Notes on a minibinder against a YggT family protein

The target was a YggT family protein from Halanaerobiales, possibly one domain of a longer chain. YggT proteins are small bacterial membrane proteins. The binder was an 88-residue minibinder whose contacts came from two helices.

Target sequence: MYALIRLIDLSFTIYTWILIARVISSWVSPPMHNSNVRKIMKFIYEVTEPVLAPIRRMLPTGNIGIDLSPLIAFIAINIIHNSLLRILRRLLLY

Starting design, the first baseline: SERERRRMLREFAKEQIAYQKIQKAIMDAMMKLMEKNMKKHVEEAKKKGDEGAEKKVKEQKKMMKSLKKLFDKQVDYNLYQLYEELAQ

Computed backbone of the complex, before any changes:
């Protein structure tokens, strides 16, 4: 049980950091002329887009507005992460 | 050992408290960056006389503020639960 809790925590933590990178990249222009930066940004995009695309479809988008889907995803993942760990910790006490 | 399991859970709770505080600090920083970008968009819209774009950005800012409230509330709840677990 404890090993499972630690594995789940690690998985969510890693994904959360990837989401943070996705959020920052939407506001600062990464130097895409660098081959390593392009590979990193492709990975971040591919991992996060399955979560962001459904959220984005639910939002009204203006021509000038900022895409809020990465922010919403960050908050949702944090809520799920905290709730799941709380449930699992309580199960371990039983 | 029950003592070892309880000790591991207490150490895990301490880690989660530190993690949650870091995530709150990151959220605060991200909100500042988003507000800075929104100021640029509003200024550009004013120069072009695009009143519809200004209204859309203002509504997005309201949504960001609501999302920040939601995040802060869940952070407070999670920290409360974690501190309560350490008190046992």

The site was mostly helical and largely nonpolar, with W17, W27, F74, I75, I79, L92 and L93 among its greasy residues. Polar and charged residues broke up that surface, notably R6, D9, N82, R86 and R89, and a loop around I64 to D67 lay at one edge. Binder helix 1 ran from R5, on target L92, to H41, on target I64. Binder helix 2 added contacts from Q60 to E85. Every structure and every effect on binding described here was computed by a structure prediction model; none was measured.

The first mutant was I26V/F71L. In the baseline, binder I26 sat against target W17 and I20, and binder F71 against target F74, I75 and N78. Following I26V/F71L, the complex with the target was predicted to be less stable. V26 kept only I20 and L71 kept only I75. Both new side chains were smaller, which probably left nonpolar surface uncovered, though the pair could not be separated. The baseline stayed as it was.

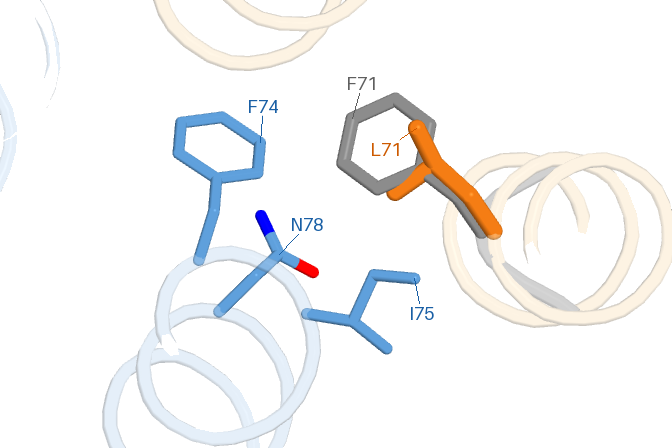
F71L on the binder, with target F74, I75 and N78; the old side chain is gray, the new one orange and the target's residues blue. Only one of the repeated predictions is pictured each time, with dashes for its possible hydrogen bonds; only those that persist from model to model count as bonds in the text.

The next mutant was Y19E/L67F. Binder Y19 had rested on target T13 and H81, and binder L67 on I72 and I75. Predicted status of Y19E/L67F: affinity diminished versus the baseline. F67 held both of its old partners. E19 formed a hydrogen bond to T13 but lost H81 and brought a negative charge close to target D9, so repulsion was a likely contributor. The baseline was kept.

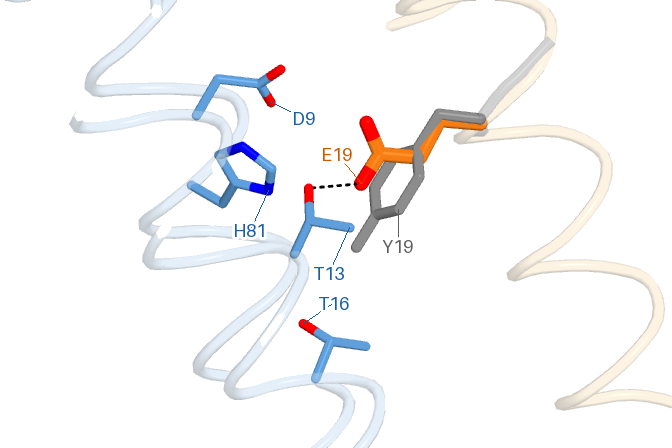
Y19E on the binder, with target D9, T13, T16 and H81.

E15D/L82V came next. Binder E15 had made a salt bridge with target R6, while L82 made only slight contact with R89. Carrying E15D/L82V, the binder was predicted to attach to the target less firmly than the baseline. D15 had no steady partner, and V82 touched R89 as lightly as before. Aspartate carries the same charge on a shorter side chain, which may be why the salt bridge was lost. The baseline did not change.

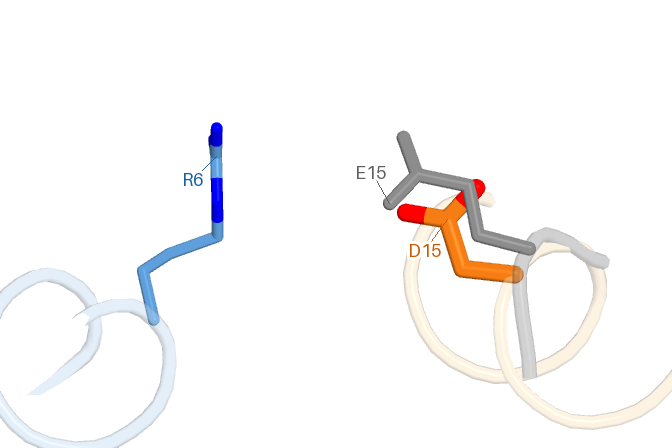
E15D on the binder, with target R6.

The L33P/M63Y mutant altered both helices. Binder L33 had packed against target W27, and M63 against L59 and L68. Following L33P/M63Y, the complex was predicted to be about as stable as the baseline. P33 still met W27, and Y63 kept L68 while exchanging L59 for I72. Proline usually disturbs a helix, and the contacts did not explain why it was tolerated here. Neither substitution was carried forward.

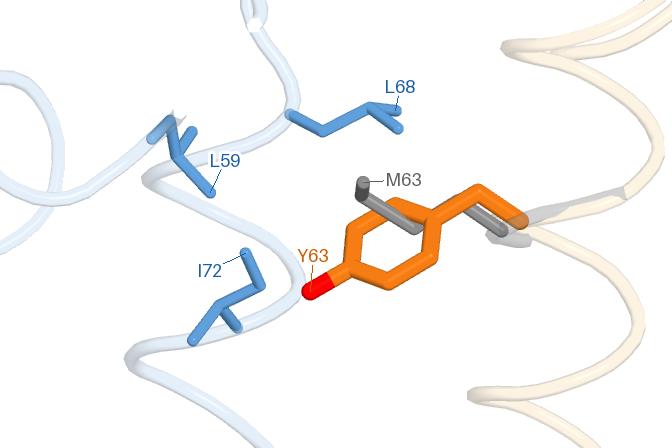
M63Y on the binder, with target L59, L68 and I72.

In L9R/Y19F, binder L9 had covered target L92 and L93, and Y19 had again started on T13 and H81. Predicted status of L9R/Y19F: affinity diminished versus the baseline. R9 bonded to the backbone of L93 and reached Y94, but gave up L92. F19 kept T13 and H81 and added T16. A charged side chain probably suited the greasy L92 and L93 poorly; the effect of losing the tyrosine hydroxyl could not be isolated. The baseline stood.

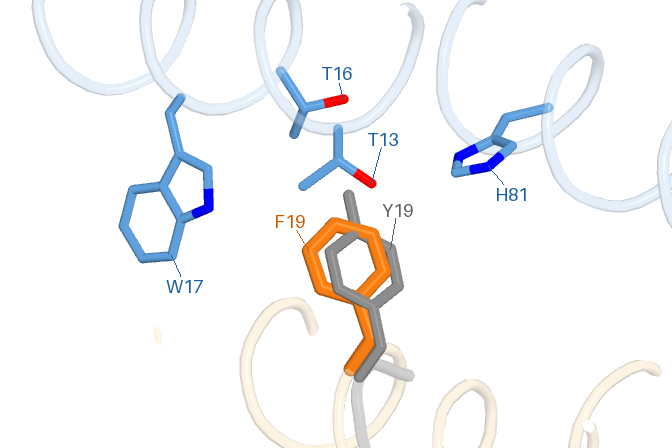
Y19F on the binder, with target T13, T16, W17 and H81.

The Q20N/M34Y mutant followed. Binder Q20 had hydrogen-bonded to target N82, and M34 had packed on W27 and L71. Carrying Q20N/M34Y, the binder was predicted to attach to the target more firmly. N20 preserved the bond to N82. Y34 kept W27 and L71 and added I66 and L68, so a larger aromatic side chain may have covered more of this nonpolar patch. The two substitutions were not tested apart, and both were carried into the new baseline.

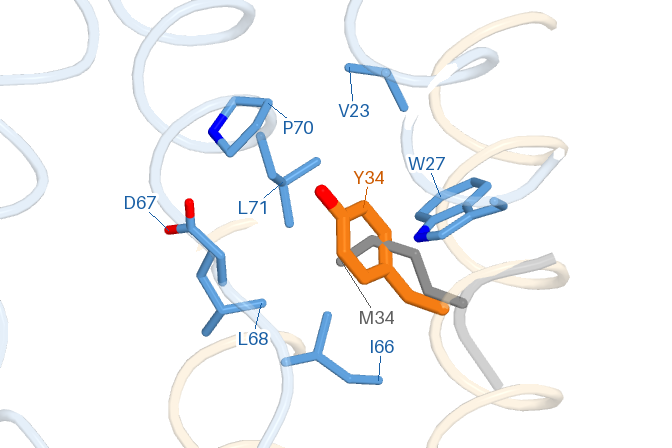
M34Y on the binder, with target V23, W27, I66, D67, L68, P70 and L71.

On that baseline, Q23D/M64L was tried. Binder Q23 had lain against target F74, and M64 against L68. Following Q23D/M64L, the complex was predicted to be less stable. D23 exchanged F74 for a hydrogen bond to N78, L64 made only light contact with L68 and L71, and the unchanged Y19 lost T13 and H81. Placing a negative charge near the nonpolar F74 was a plausible cost. The baseline was retained.

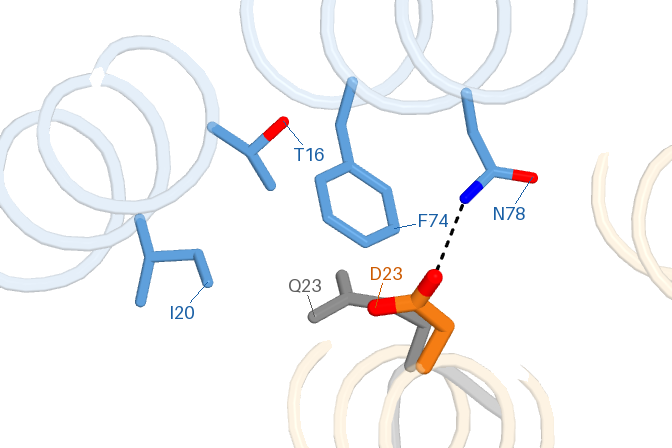
Q23D on the binder, with target T16, I20, F74 and N78.

The Y34S/L70E mutant replaced Y34, which had touched target W27, I66, L68 and L71, and L70, which had packed on I79. Predicted status of Y34S/L70E: affinity diminished versus the baseline. S34 reached only W27, and E70 had no steady partner. An acid was probably a poor replacement for a nonpolar side chain facing I79, but the share owed to each substitution was unknown. Neither was kept.

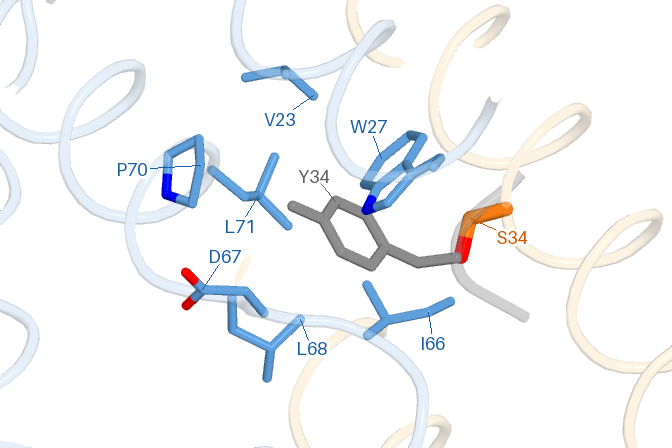
Y34S on the binder, with target V23, W27, I66, D67, L68, P70 and L71.

L70V/L82A changed two leucines on helix 2, L70 on target I79 and L82 on R89. Carrying L70V/L82A, the binder was predicted to attach to the target far less firmly. V70 scarcely met I79 and A82 met nothing steadily. Farther away, binder F12 lost R6 and D9, and Q16 lost its hydrogen bond to D9. The smaller side chains may have cost some packing, but that did not plainly account for so large a drop. The baseline remained.

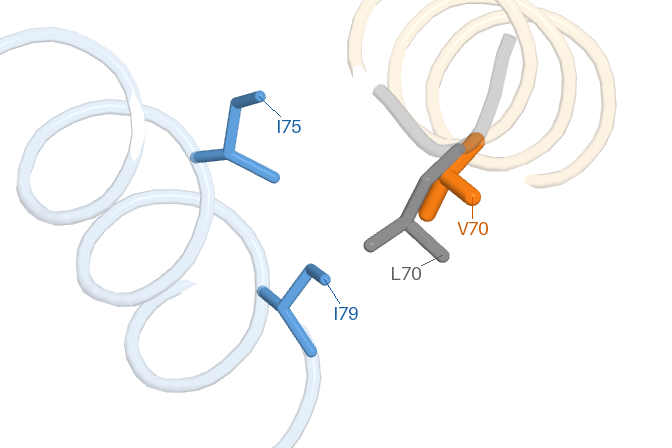
L70V on the binder, with target I75 and I79.

The F12L/N20H mutant came next. Binder F12 had one of the broadest footprints, on target I5, R6, D9, L85 and R89, and N20 held N82. Following F12L/N20H, the complex was predicted to be less stable. H20 kept its hydrogen bond to N82 and also packed there, but L12 retained only I5 and R89. The loss of the larger aromatic side chain was a likely contributor. The baseline was unchanged.

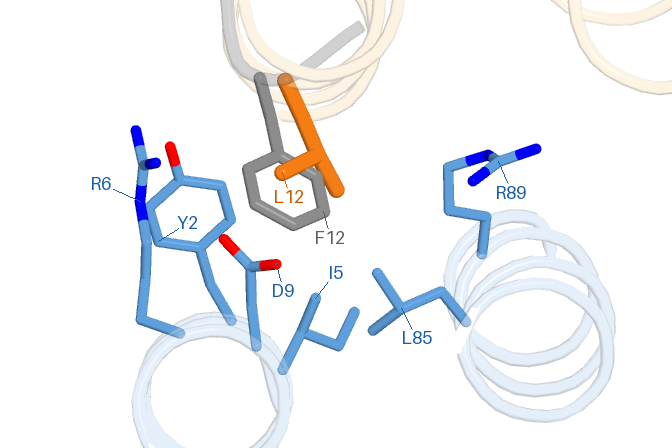
F12L on the binder, with target Y2, I5, R6, D9, L85 and R89.

M27I/Y34L replaced two residues that shared target L71; M27 also met F74 and I75, and Y34 also met W27, I66 and L68. Predicted status of M27I/Y34L: affinity diminished versus the baseline. I27 and L34 each lost L71 and kept their other partners, while the unchanged M31 moved onto L71. The contacts alone did not settle why the mutant fared worse. The baseline stayed in place.

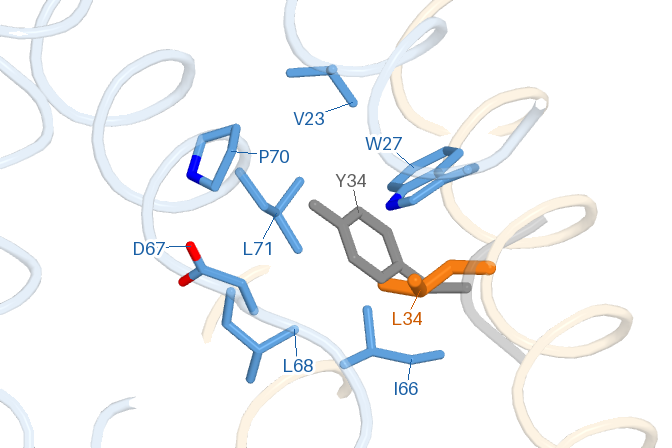
Y34L on the binder, with target V23, W27, I66, D67, L68, P70 and L71.

Y34R/Y77L returned to Y34, on its same four partners, and to Y77, which had packed on target R86. Carrying Y34R/Y77L, the binder was predicted to attach about as firmly as the baseline. R34 retained only W27, and L77 had no steady partner. New contacts from M30 to I24, M31 to L71 and L33 to V28 may have offset these losses. Neither substitution was adopted.

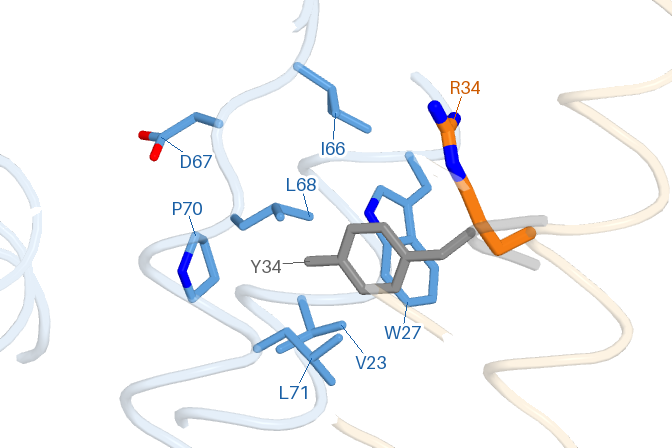
Y34R on the binder, with target V23, W27, I66, D67, L68, P70 and L71.

In M30I/L33I, binder M30 had packed on target V23 and F74, and L33 on W27. Following M30I/L33I, the complex was predicted to be about equally stable. Both isoleucines kept the old partners, and N37 now also met W27. Exchanging one nonpolar side chain for another of similar size probably changed little. The baseline was kept.

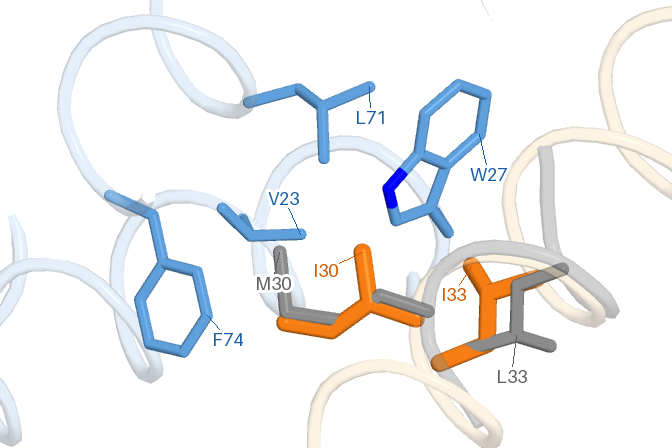
M30I and L33I on the binder, with target V23, W27, L71 and F74.

L67Q/L70V altered L67, on target I72 and I75, and L70, on I79. Predicted status of L67Q/L70V: affinity about level with the baseline. Q67 kept I72 but lost I75, V70 touched I79 only lightly, and M64 gained L71, perhaps a partial compensation. The mutant was not carried forward.

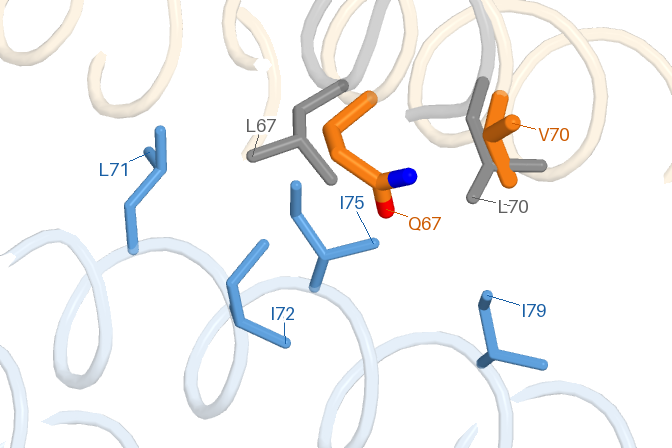
L67Q and L70V on the binder, with target L71, I72, I75 and I79.

F12L/L70D again started from F12 on its five partners and L70 on target I79. Carrying F12L/L70D, the binder was predicted to attach less firmly than the baseline. L12 met Y2, I5, R6 and R89 but lost D9 and L85, and D70 had no steady partner. Lost aromatic bulk and an acid facing nonpolar I79 may both have contributed. The baseline held.

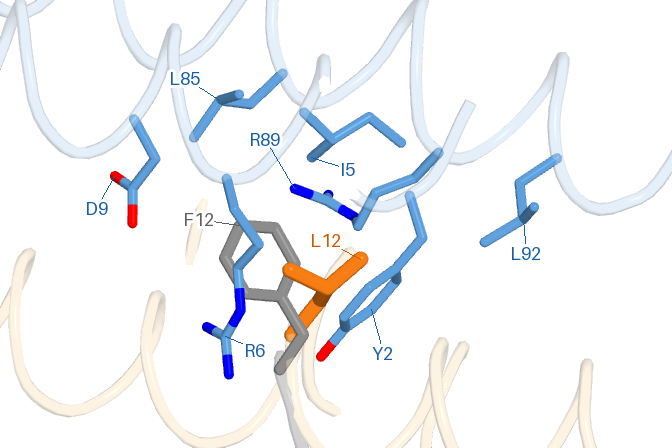
F12L on the binder, with target Y2, I5, R6, D9, L85, R89 and L92.

The L9Y/F71L mutant replaced L9, on target L92 and L93, and F71, on F74, I75 and N78. Following L9Y/F71L, the complex was predicted to be far less stable. Y9 moved to Y2 and left both leucines, while L71 had no steady partner. Losing nonpolar packing at both places was a reasonable explanation, though not a division of blame. The baseline was unaltered.

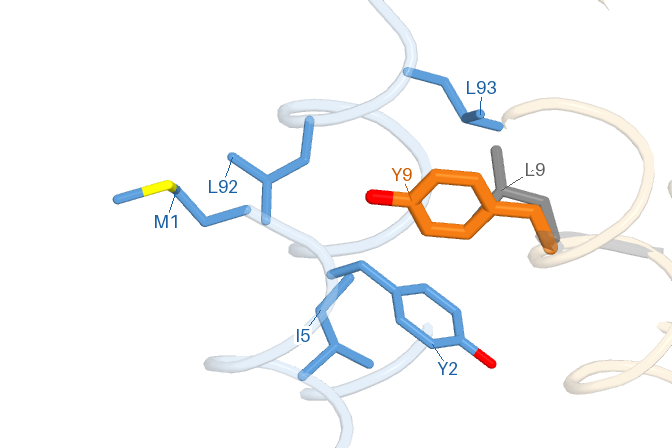
L9Y on the binder, with target M1, Y2, I5, L92 and L93.

L33G/N37Q involved L33, on target W27, and N37, on I66. Predicted status of L33G/N37Q: affinity improved over the baseline. G33 only grazed W27, whereas Q37 left I66 to pack on W27, and Y34 gained V23. Q37's longer side chain may have made up for the lost leucine, but the contacts did not fully explain the gain. Both substitutions entered the new baseline.

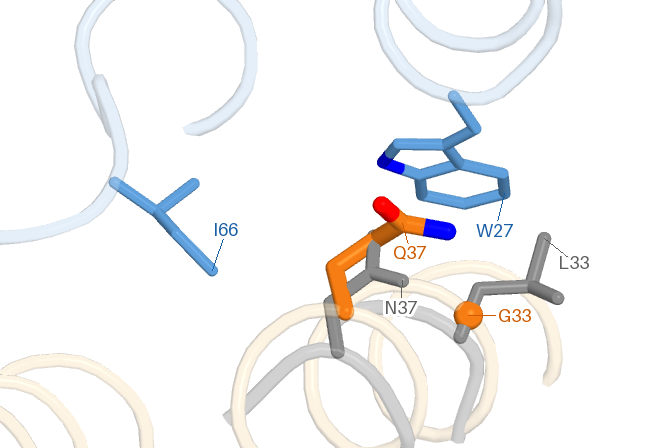
N37Q and L33G on the binder, with target W27 and I66.

M27F/H41R was tried on this baseline, where M27 packed on target L71, F74 and I75, and H41 on I66. Carrying M27F/H41R, the binder was predicted to attach with about equal firmness. F27 kept all three partners. R41 kept I66, added I64 and bonded to the backbone of G65. Elsewhere, M8's backbone bond to Y2, L70's packing on I79 and Q74's bond to N82 were lost, which may have balanced those gains. The mutant was not adopted.

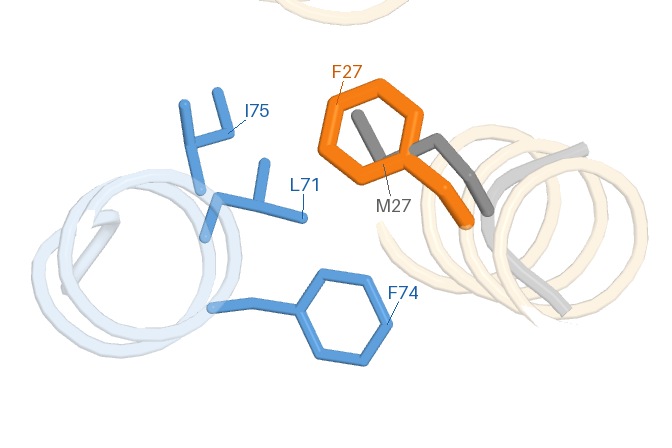
M27F on the binder, with target L71, F74 and I75.

The best design was therefore the baseline carrying Q20N/M34Y/L33G/N37Q, with predicted binding better than the start.

Final design: SERERRRMLREFAKEQIAYNKIQKAIMDAMMKGYEKQMKKHVEEAKKKGDEGAEKKVKEQKKMMKSLKKLFDKQVDYNLYQLYEELAQ

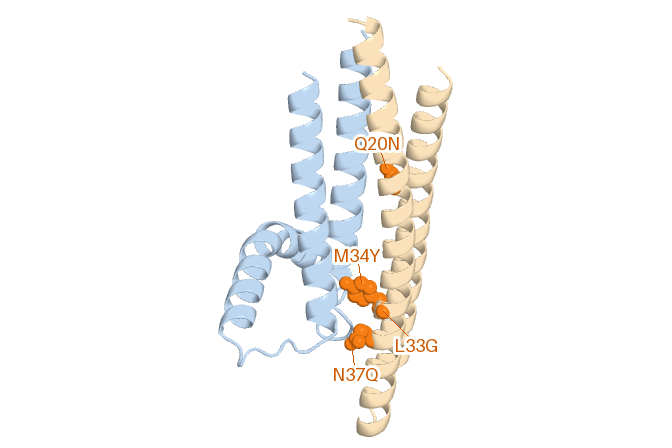
The whole final complex, with the target pale blue, the binder pale orange and the side chains that differ from the start shown as orange spheres.

Taken together, the predictions favored a binder that covers the target's greasy helices with well-fitted nonpolar side chains and meets its polar residues with matching partners. Aromatic residues at binder positions 12 and 71 looked valuable: every mutant with leucine at either place fared worse, though always alongside a second substitution. At 9, leucine on L92 and L93 was preferred to the arginine and tyrosine mutants. At 19, tyrosine was the safest choice, and an acid near D9 is best avoided. Glutamate at 15 suits R6, and asparagine at 20 can hold N82.

Near W27 and L71, tyrosine at 34 belonged to an improved pair. Serine and leucine there appeared in weaker mutants, yet arginine was tolerated in its pair, so the need for an aromatic is not settled. Position 33 was forgiving, and glycine there worked alongside glutamine at 37. Position 70 should stay nonpolar: both mutants with an acid there were worse, while valine gave mixed results depending on its partner. Single substitutions would be needed to assign these effects, and experiments to show whether any design binds.